# Designing an antibody against a DUF3081 protein

A tyrosine sits on a loop of our target, a DUF3081 domain-containing protein from Gammaproteobacteria, where both chains of an antibody Fv reach it. The surrounding site includes a largely hydrophobic helix face, some strand residues and a second loop.

Target sequence: MSLSQHLFVFNHVLSKGKKHDDKYHLDGLTAWHDIDGYTCYLGYRDLVMTLMFHGRFSYEYQDRIVYNDFNSLVMGIFRRLSSNSIVG

Starting antibody: VH: QVQLVESGPGLVQPSQSLSITCTVSGFWDPFTMDHWVRQSPGKGLEWLGVIIFERIKFYNAAFISRLSITKDNSKSQVFFKMNSLQPNDTAVYYCDRESWLSYDDNYWGQGTLVTVSA VL: DVLMTQSPLSLPVSLGDQASISCRSSQTPSHKSEYGSFEWYLQKPGQSPKLLIYKVSNRAYGVPDRFSGSGSGTDFTLKISRVEAEDLGVYYCFQTIRNQLTFGGGTKLEIK

All structures and binding effects here are computed, not measured, and may be mistaken. Numbering runs sequentially along each chain, which makes that target tyrosine Tyr38. Each step makes one mutation in the parent sequence, the best design so far.

1. Heavy-chain Trp100Phe changes a CDR-H3 residue lying against target Leu7, Gly37, Tyr38, Cys40, Met52 and Phe53, with a backbone hydrogen bond to target His54. Given this mutation, the model expects roughly unaltered binding, and the parent sequence stays. Phenylalanine loses target Gly37 and Tyr38 but reaches Leu51 and adds a backbone bond to Gly55, while heavy-chain Arg55 bonds to the backbone of target Ser15. Gains and losses may cancel.

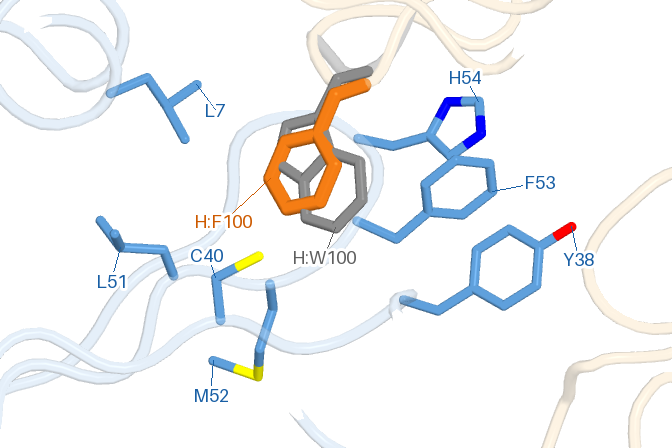
Heavy-chain Trp100Phe, with the old side chain gray, the new one orange, and target residues including Leu7, Tyr38 and Phe53 blue. Throughout, dashed lines are the polar contacts of just the one model drawn; the text goes by what most predictions agree on, which may be fewer bonds.

2. Heavy-chain Met33Trp enlarges a CDR-H1 residue that touches target Tyr38 and Phe53. Next to the parent sequence, this variant is predicted to bind worse, and it is dropped. The model finds no reliable placement for the antibody, so crowding by the rigid indole is only a guess.

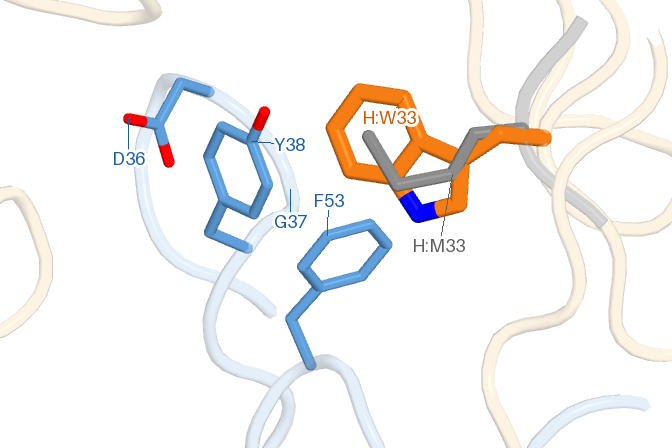
Heavy-chain Met33Trp with target Asp36, Gly37, Tyr38 and Phe53.

3. Consider heavy-chain Tyr103Pro, in CDR-H3, where tyrosine rests on target His54 and hydrogen-bonds to it. The mutation tends to leave predicted binding alone and is not kept. Proline still touches that histidine without the bond, and light-chain Lys55 no longer sits near the similarly charged target Arg56. Either the bond matters little or reduced repulsion offsets its loss.

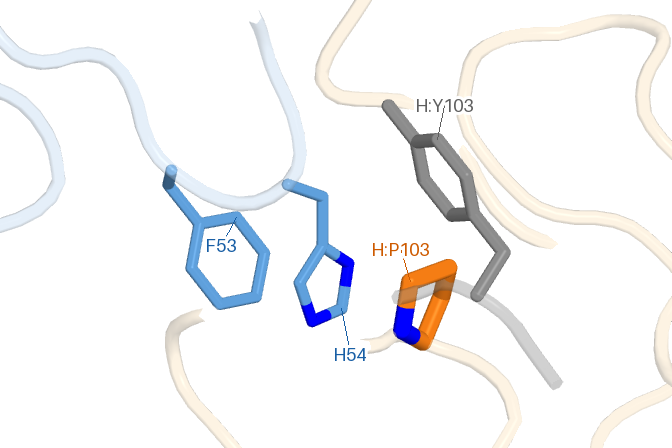
Heavy-chain Tyr103Pro with target Phe53 and His54.

4. Heavy-chain Ser99Leu replaces a CDR-H3 serine that only grazes target His54. With leucine, the model expects much the same binding, so serine stays. The larger side chain merely brushes target Phe53 and His54, probably burying too little surface to help.

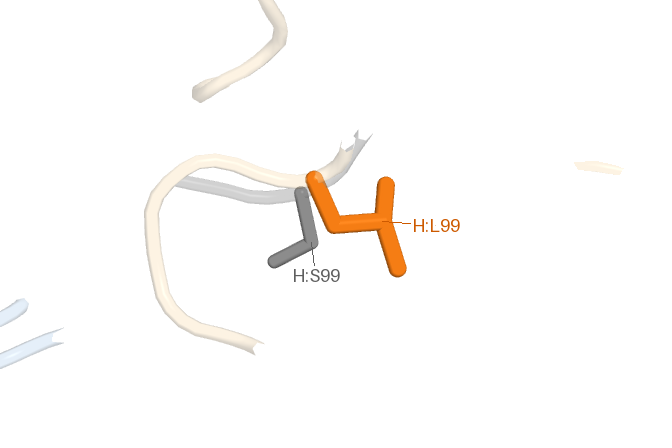
Heavy-chain Ser99Leu, with no target residue near enough to draw.

5. Heavy-chain Phe53Tyr adds a hydroxyl to a CDR-H2 ring that leans on Leu7 and Phe10 of the target helix. Compared with the parent sequence, the variant binds worse in the model and is set aside. No dependable pose emerges to explain this, though a hydroxyl could be costly to bury on a hydrophobic patch.

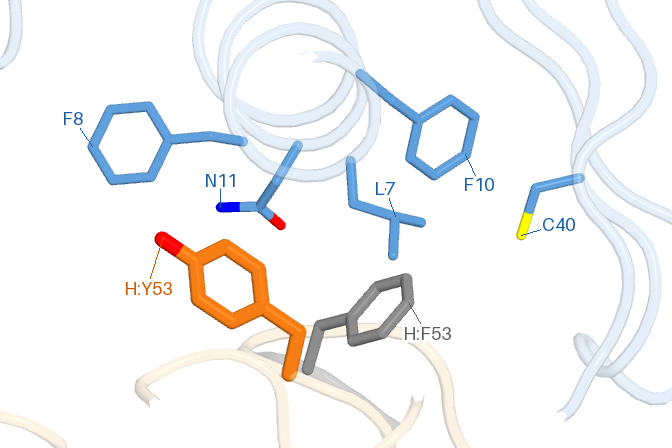
Heavy-chain Phe53Tyr with target Leu7, Phe8, Phe10 and Asn11.

6. Take heavy-chain Phe58Ala, which removes a CDR-H2 ring lying along target Ile35, Asp36 and Gly37. It improves predicted binding and joins the parent sequence. Alanine touches only target Asp36, but heavy-chain Glu98 now meets target Phe53, and heavy-chain Trp100 hydrogen-bonds to the backbone of target Gly37. Removing bulk may let the target settle more closely against CDR-H3.

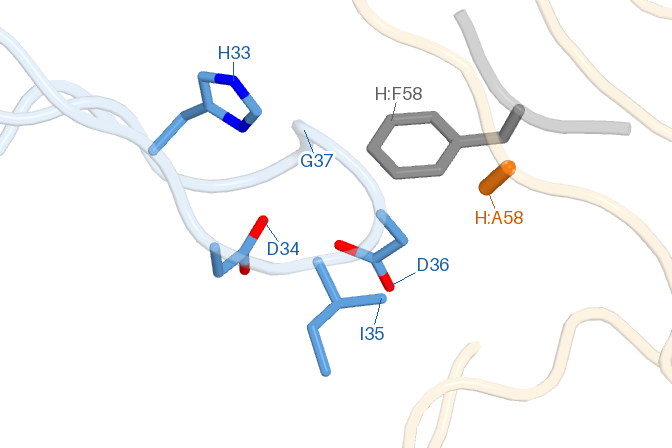
Heavy-chain Phe58Ala with target Ile35, Asp36 and Gly37.

7. Heavy-chain Leu101Ile reshapes a CDR-H3 side chain facing Leu3, Ser4 and Leu7 on the target helix. Given isoleucine, the model expects improved binding, and the mutation is carried forward. Its own partners are unchanged, while neighboring heavy-chain Trp100 regains contact with target Tyr38. Branching nearer the backbone may help position the loop.

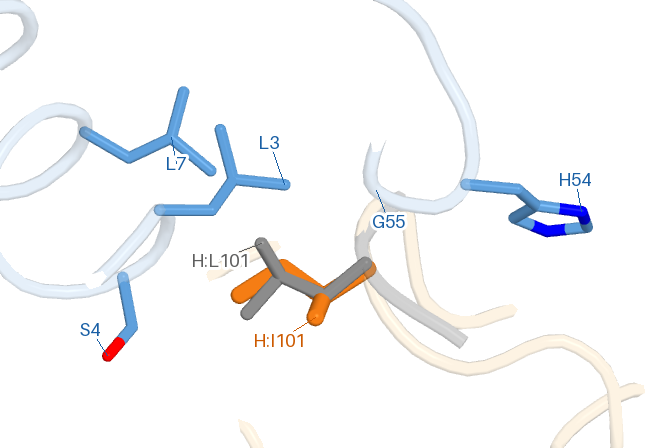
Heavy-chain Leu101Ile with target Leu3, Ser4 and Leu7.

8. Light-chain Ser33His changes a CDR-L1 serine in contact with target Met52. Next to the parent sequence, this variant is predicted to bind far better, and it becomes the new parent. Histidine lies against target Asp34, Asp36 and Tyr38 and hydrogen-bonds to Asp36 and Thr39. Light-chain Thr96 also bonds to target Asp36. Imidazole can both donate and accept hydrogen bonds, which likely suits this polar loop well enough to outweigh light-chain Glu34 approaching the negative target Asp36.

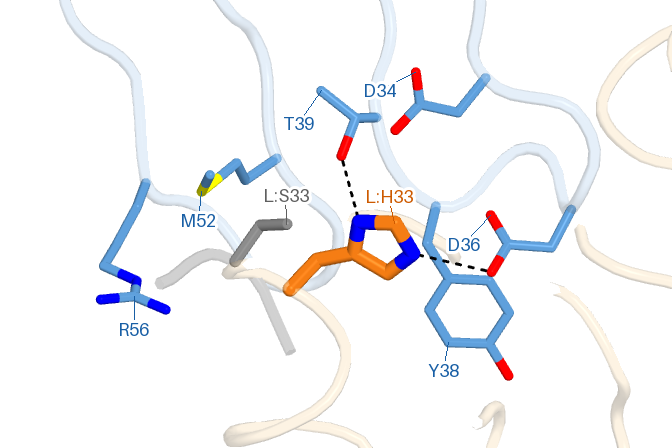
Light-chain Ser33His with target Asp34, Asp36, Tyr38, Thr39 and Met52.

9. Consider light-chain Ser37Phe, at a CDR-L1 serine touching target Tyr38. It worsens predicted binding and is discarded. The ring reaches target Phe53 as well as Tyr38, but light-chain His33 loses its contact with target Tyr38 and its bonds to Asp36 and Thr39. The added bulk seems to displace a more valuable polar network.

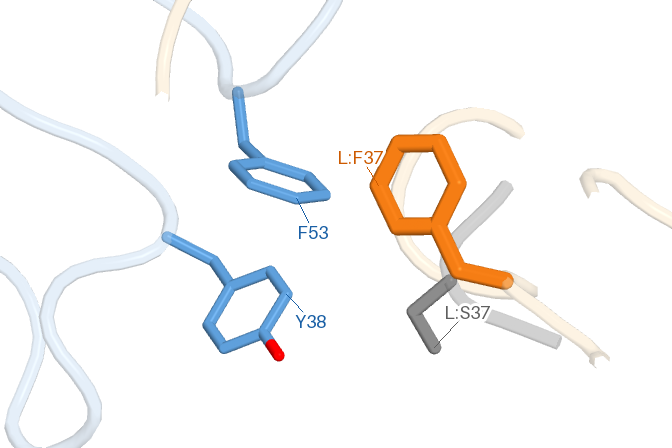
Light-chain Ser37Phe with target Tyr38 and Phe53.

10. Light-chain Asn99Ser shortens a CDR-L3 residue resting on target Ile35. With serine, the model expects diminished binding, so asparagine stays. The contact shifts to target Asp36, suggesting that asparagine's longer reach toward the isoleucine is useful.

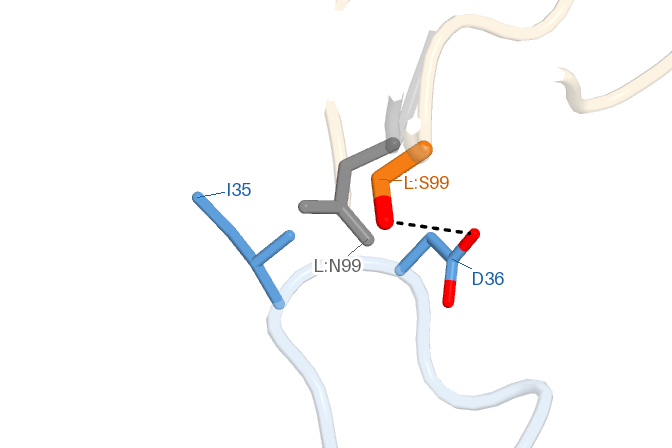
Light-chain Asn99Ser with target Ile35 and Asp36.

11. Heavy-chain Phe53Leu replaces the CDR-H2 ring, which by now touches target Leu7, Phe10 and Asn11. Against the parent sequence, the variant is predicted to bind far worse, and it is dropped. Leucine keeps only target Phe10. Hydrophobicity alone apparently cannot stand in for a broad, flat ring.

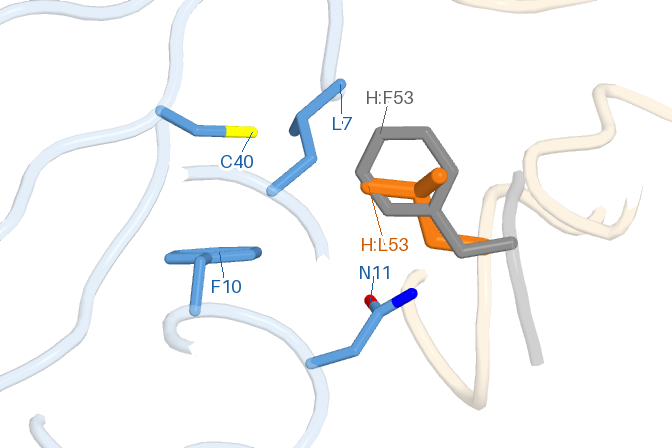
Heavy-chain Phe53Leu with target Leu7, Phe10, Asn11 and Cys40.

12. Take heavy-chain Phe53His, which puts a smaller, polar ring where phenylalanine meets target Leu7, Phe10 and Asn11. Predicted binding falls sharply, and the parent sequence stands. Histidine holds only target Leu7. Although heavy-chain Glu54 picks up target Asn11, hydrogen bonds vanish between heavy-chain Ser99 and target His54, and between light-chain His33 and target Asp36 and Thr39. A poor match at the helix may unsettle the wider interface.

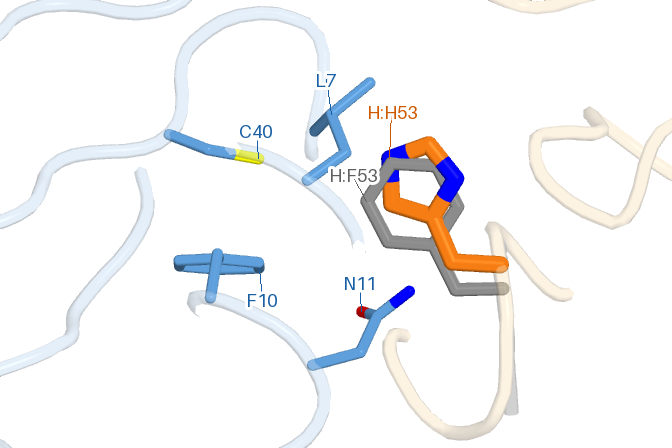
Heavy-chain Phe53His with target Leu7, Phe10, Asn11 and Cys40.

13. Heavy-chain Glu98Ser trims a CDR-H3 side chain lying against target Phe53. Given this mutation, the model expects greatly diminished binding, so glutamate remains. Serine makes no lasting target contact. CDR-H2 gains some contact with target Asp36 and Tyr38, but light-chain His33 loses its hydrogen bonds and its hold on that tyrosine. With no salt bridge to the target evident, glutamate may serve to pack and to brace the antibody's loops.

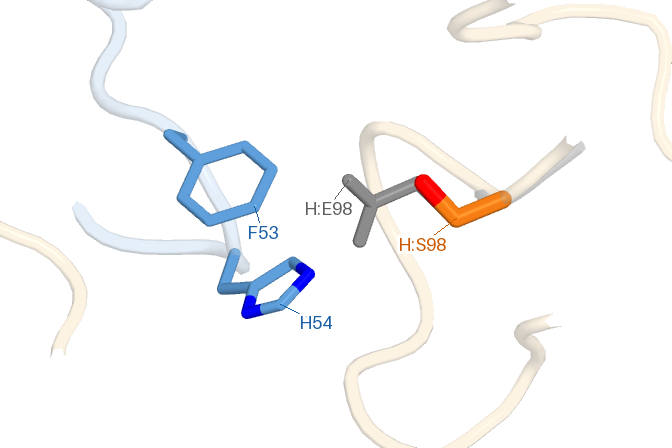
Heavy-chain Glu98Ser with target Phe53 and His54.

14. Heavy-chain Phe53Ile swaps the ring spanning target Leu7, Phe10 and Asn11 for a branched side chain. Beside the parent sequence, this variant binds far worse in the model and is not kept. Isoleucine touches only target Asn11, to which heavy-chain Glu54 now hydrogen-bonds, and light-chain His33 loses its bond to target Asp36. The likely cost is leaving the helix's hydrophobic residues less well covered.

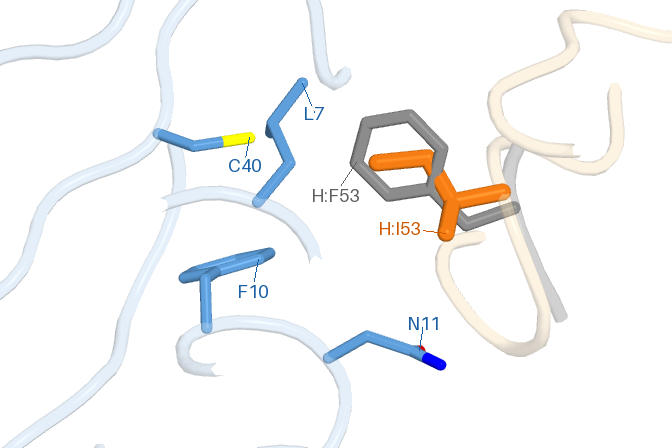
Heavy-chain Phe53Ile with target Leu7, Phe10, Asn11 and Cys40.

15. Consider heavy-chain Ile52Tyr, at a CDR-H2 residue sitting against target Gly37. It greatly worsens predicted binding, and isoleucine stays. Tyrosine touches target Gly37 and Cys40 and bonds to the glycine's backbone. However, heavy-chain Phe53 loses target Asn11, and light-chain Thr96 loses its bond to target Asp36. The larger ring may act as a wedge, making local contacts at the expense of others.

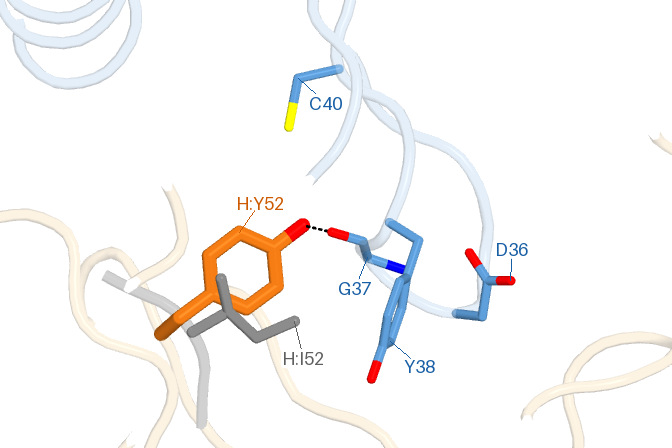
Heavy-chain Ile52Tyr with target Asp36, Gly37, Tyr38 and Cys40.

The best design combines heavy-chain Phe58Ala and Leu101Ile with light-chain Ser33His. It is predicted to bind far better than the starting antibody, with a confidently modelled interface.

Final antibody: VH: QVQLVESGPGLVQPSQSLSITCTVSGFWDPFTMDHWVRQSPGKGLEWLGVIIFERIKAYNAAFISRLSITKDNSKSQVFFKMNSLQPNDTAVYYCDRESWISYDDNYWGQGTLVTVSA VL: DVLMTQSPLSLPVSLGDQASISCRSSQTPSHKHEYGSFEWYLQKPGQSPKLLIYKVSNRAYGVPDRFSGSGSGTDFTLKISRVEAEDLGVYYCFQTIRNQLTFGGGTKLEIK

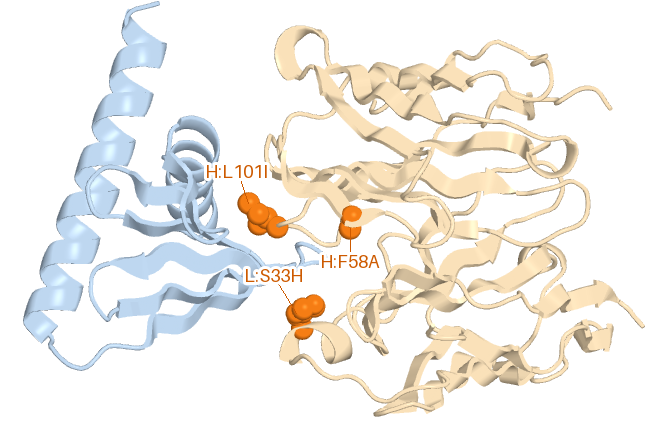
The final complex, with the target pale blue, the antibody pale orange, and heavy-chain Ala58 and Ile101 and light-chain His33 side chains as orange spheres.

So what does this target want? Along its helix, the predictions favor closely fitted hydrophobic side chains: isoleucine over leucine at heavy-chain 101, and phenylalanine at heavy-chain 53, where tyrosine, leucine, histidine and isoleucine all fall short. At the center, they accept tryptophan or phenylalanine at heavy-chain 100 and favor keeping heavy-chain Glu98 against target Phe53. Heavy-chain 99 and 103 tolerate the replacements tried.

Around the target's Tyr38 loop, the predictions favor hydrogen bonding from light-chain His33 and Thr96, with light-chain Asn99 reaching target Ile35 and a small residue at heavy-chain 58. They argue against adding large aromatics at heavy-chain 33 and 52 or light-chain 37. Near this loop, an extra contact appears to be a poor trade if it disturbs the hydrogen bonds to target Asp36 and Thr39.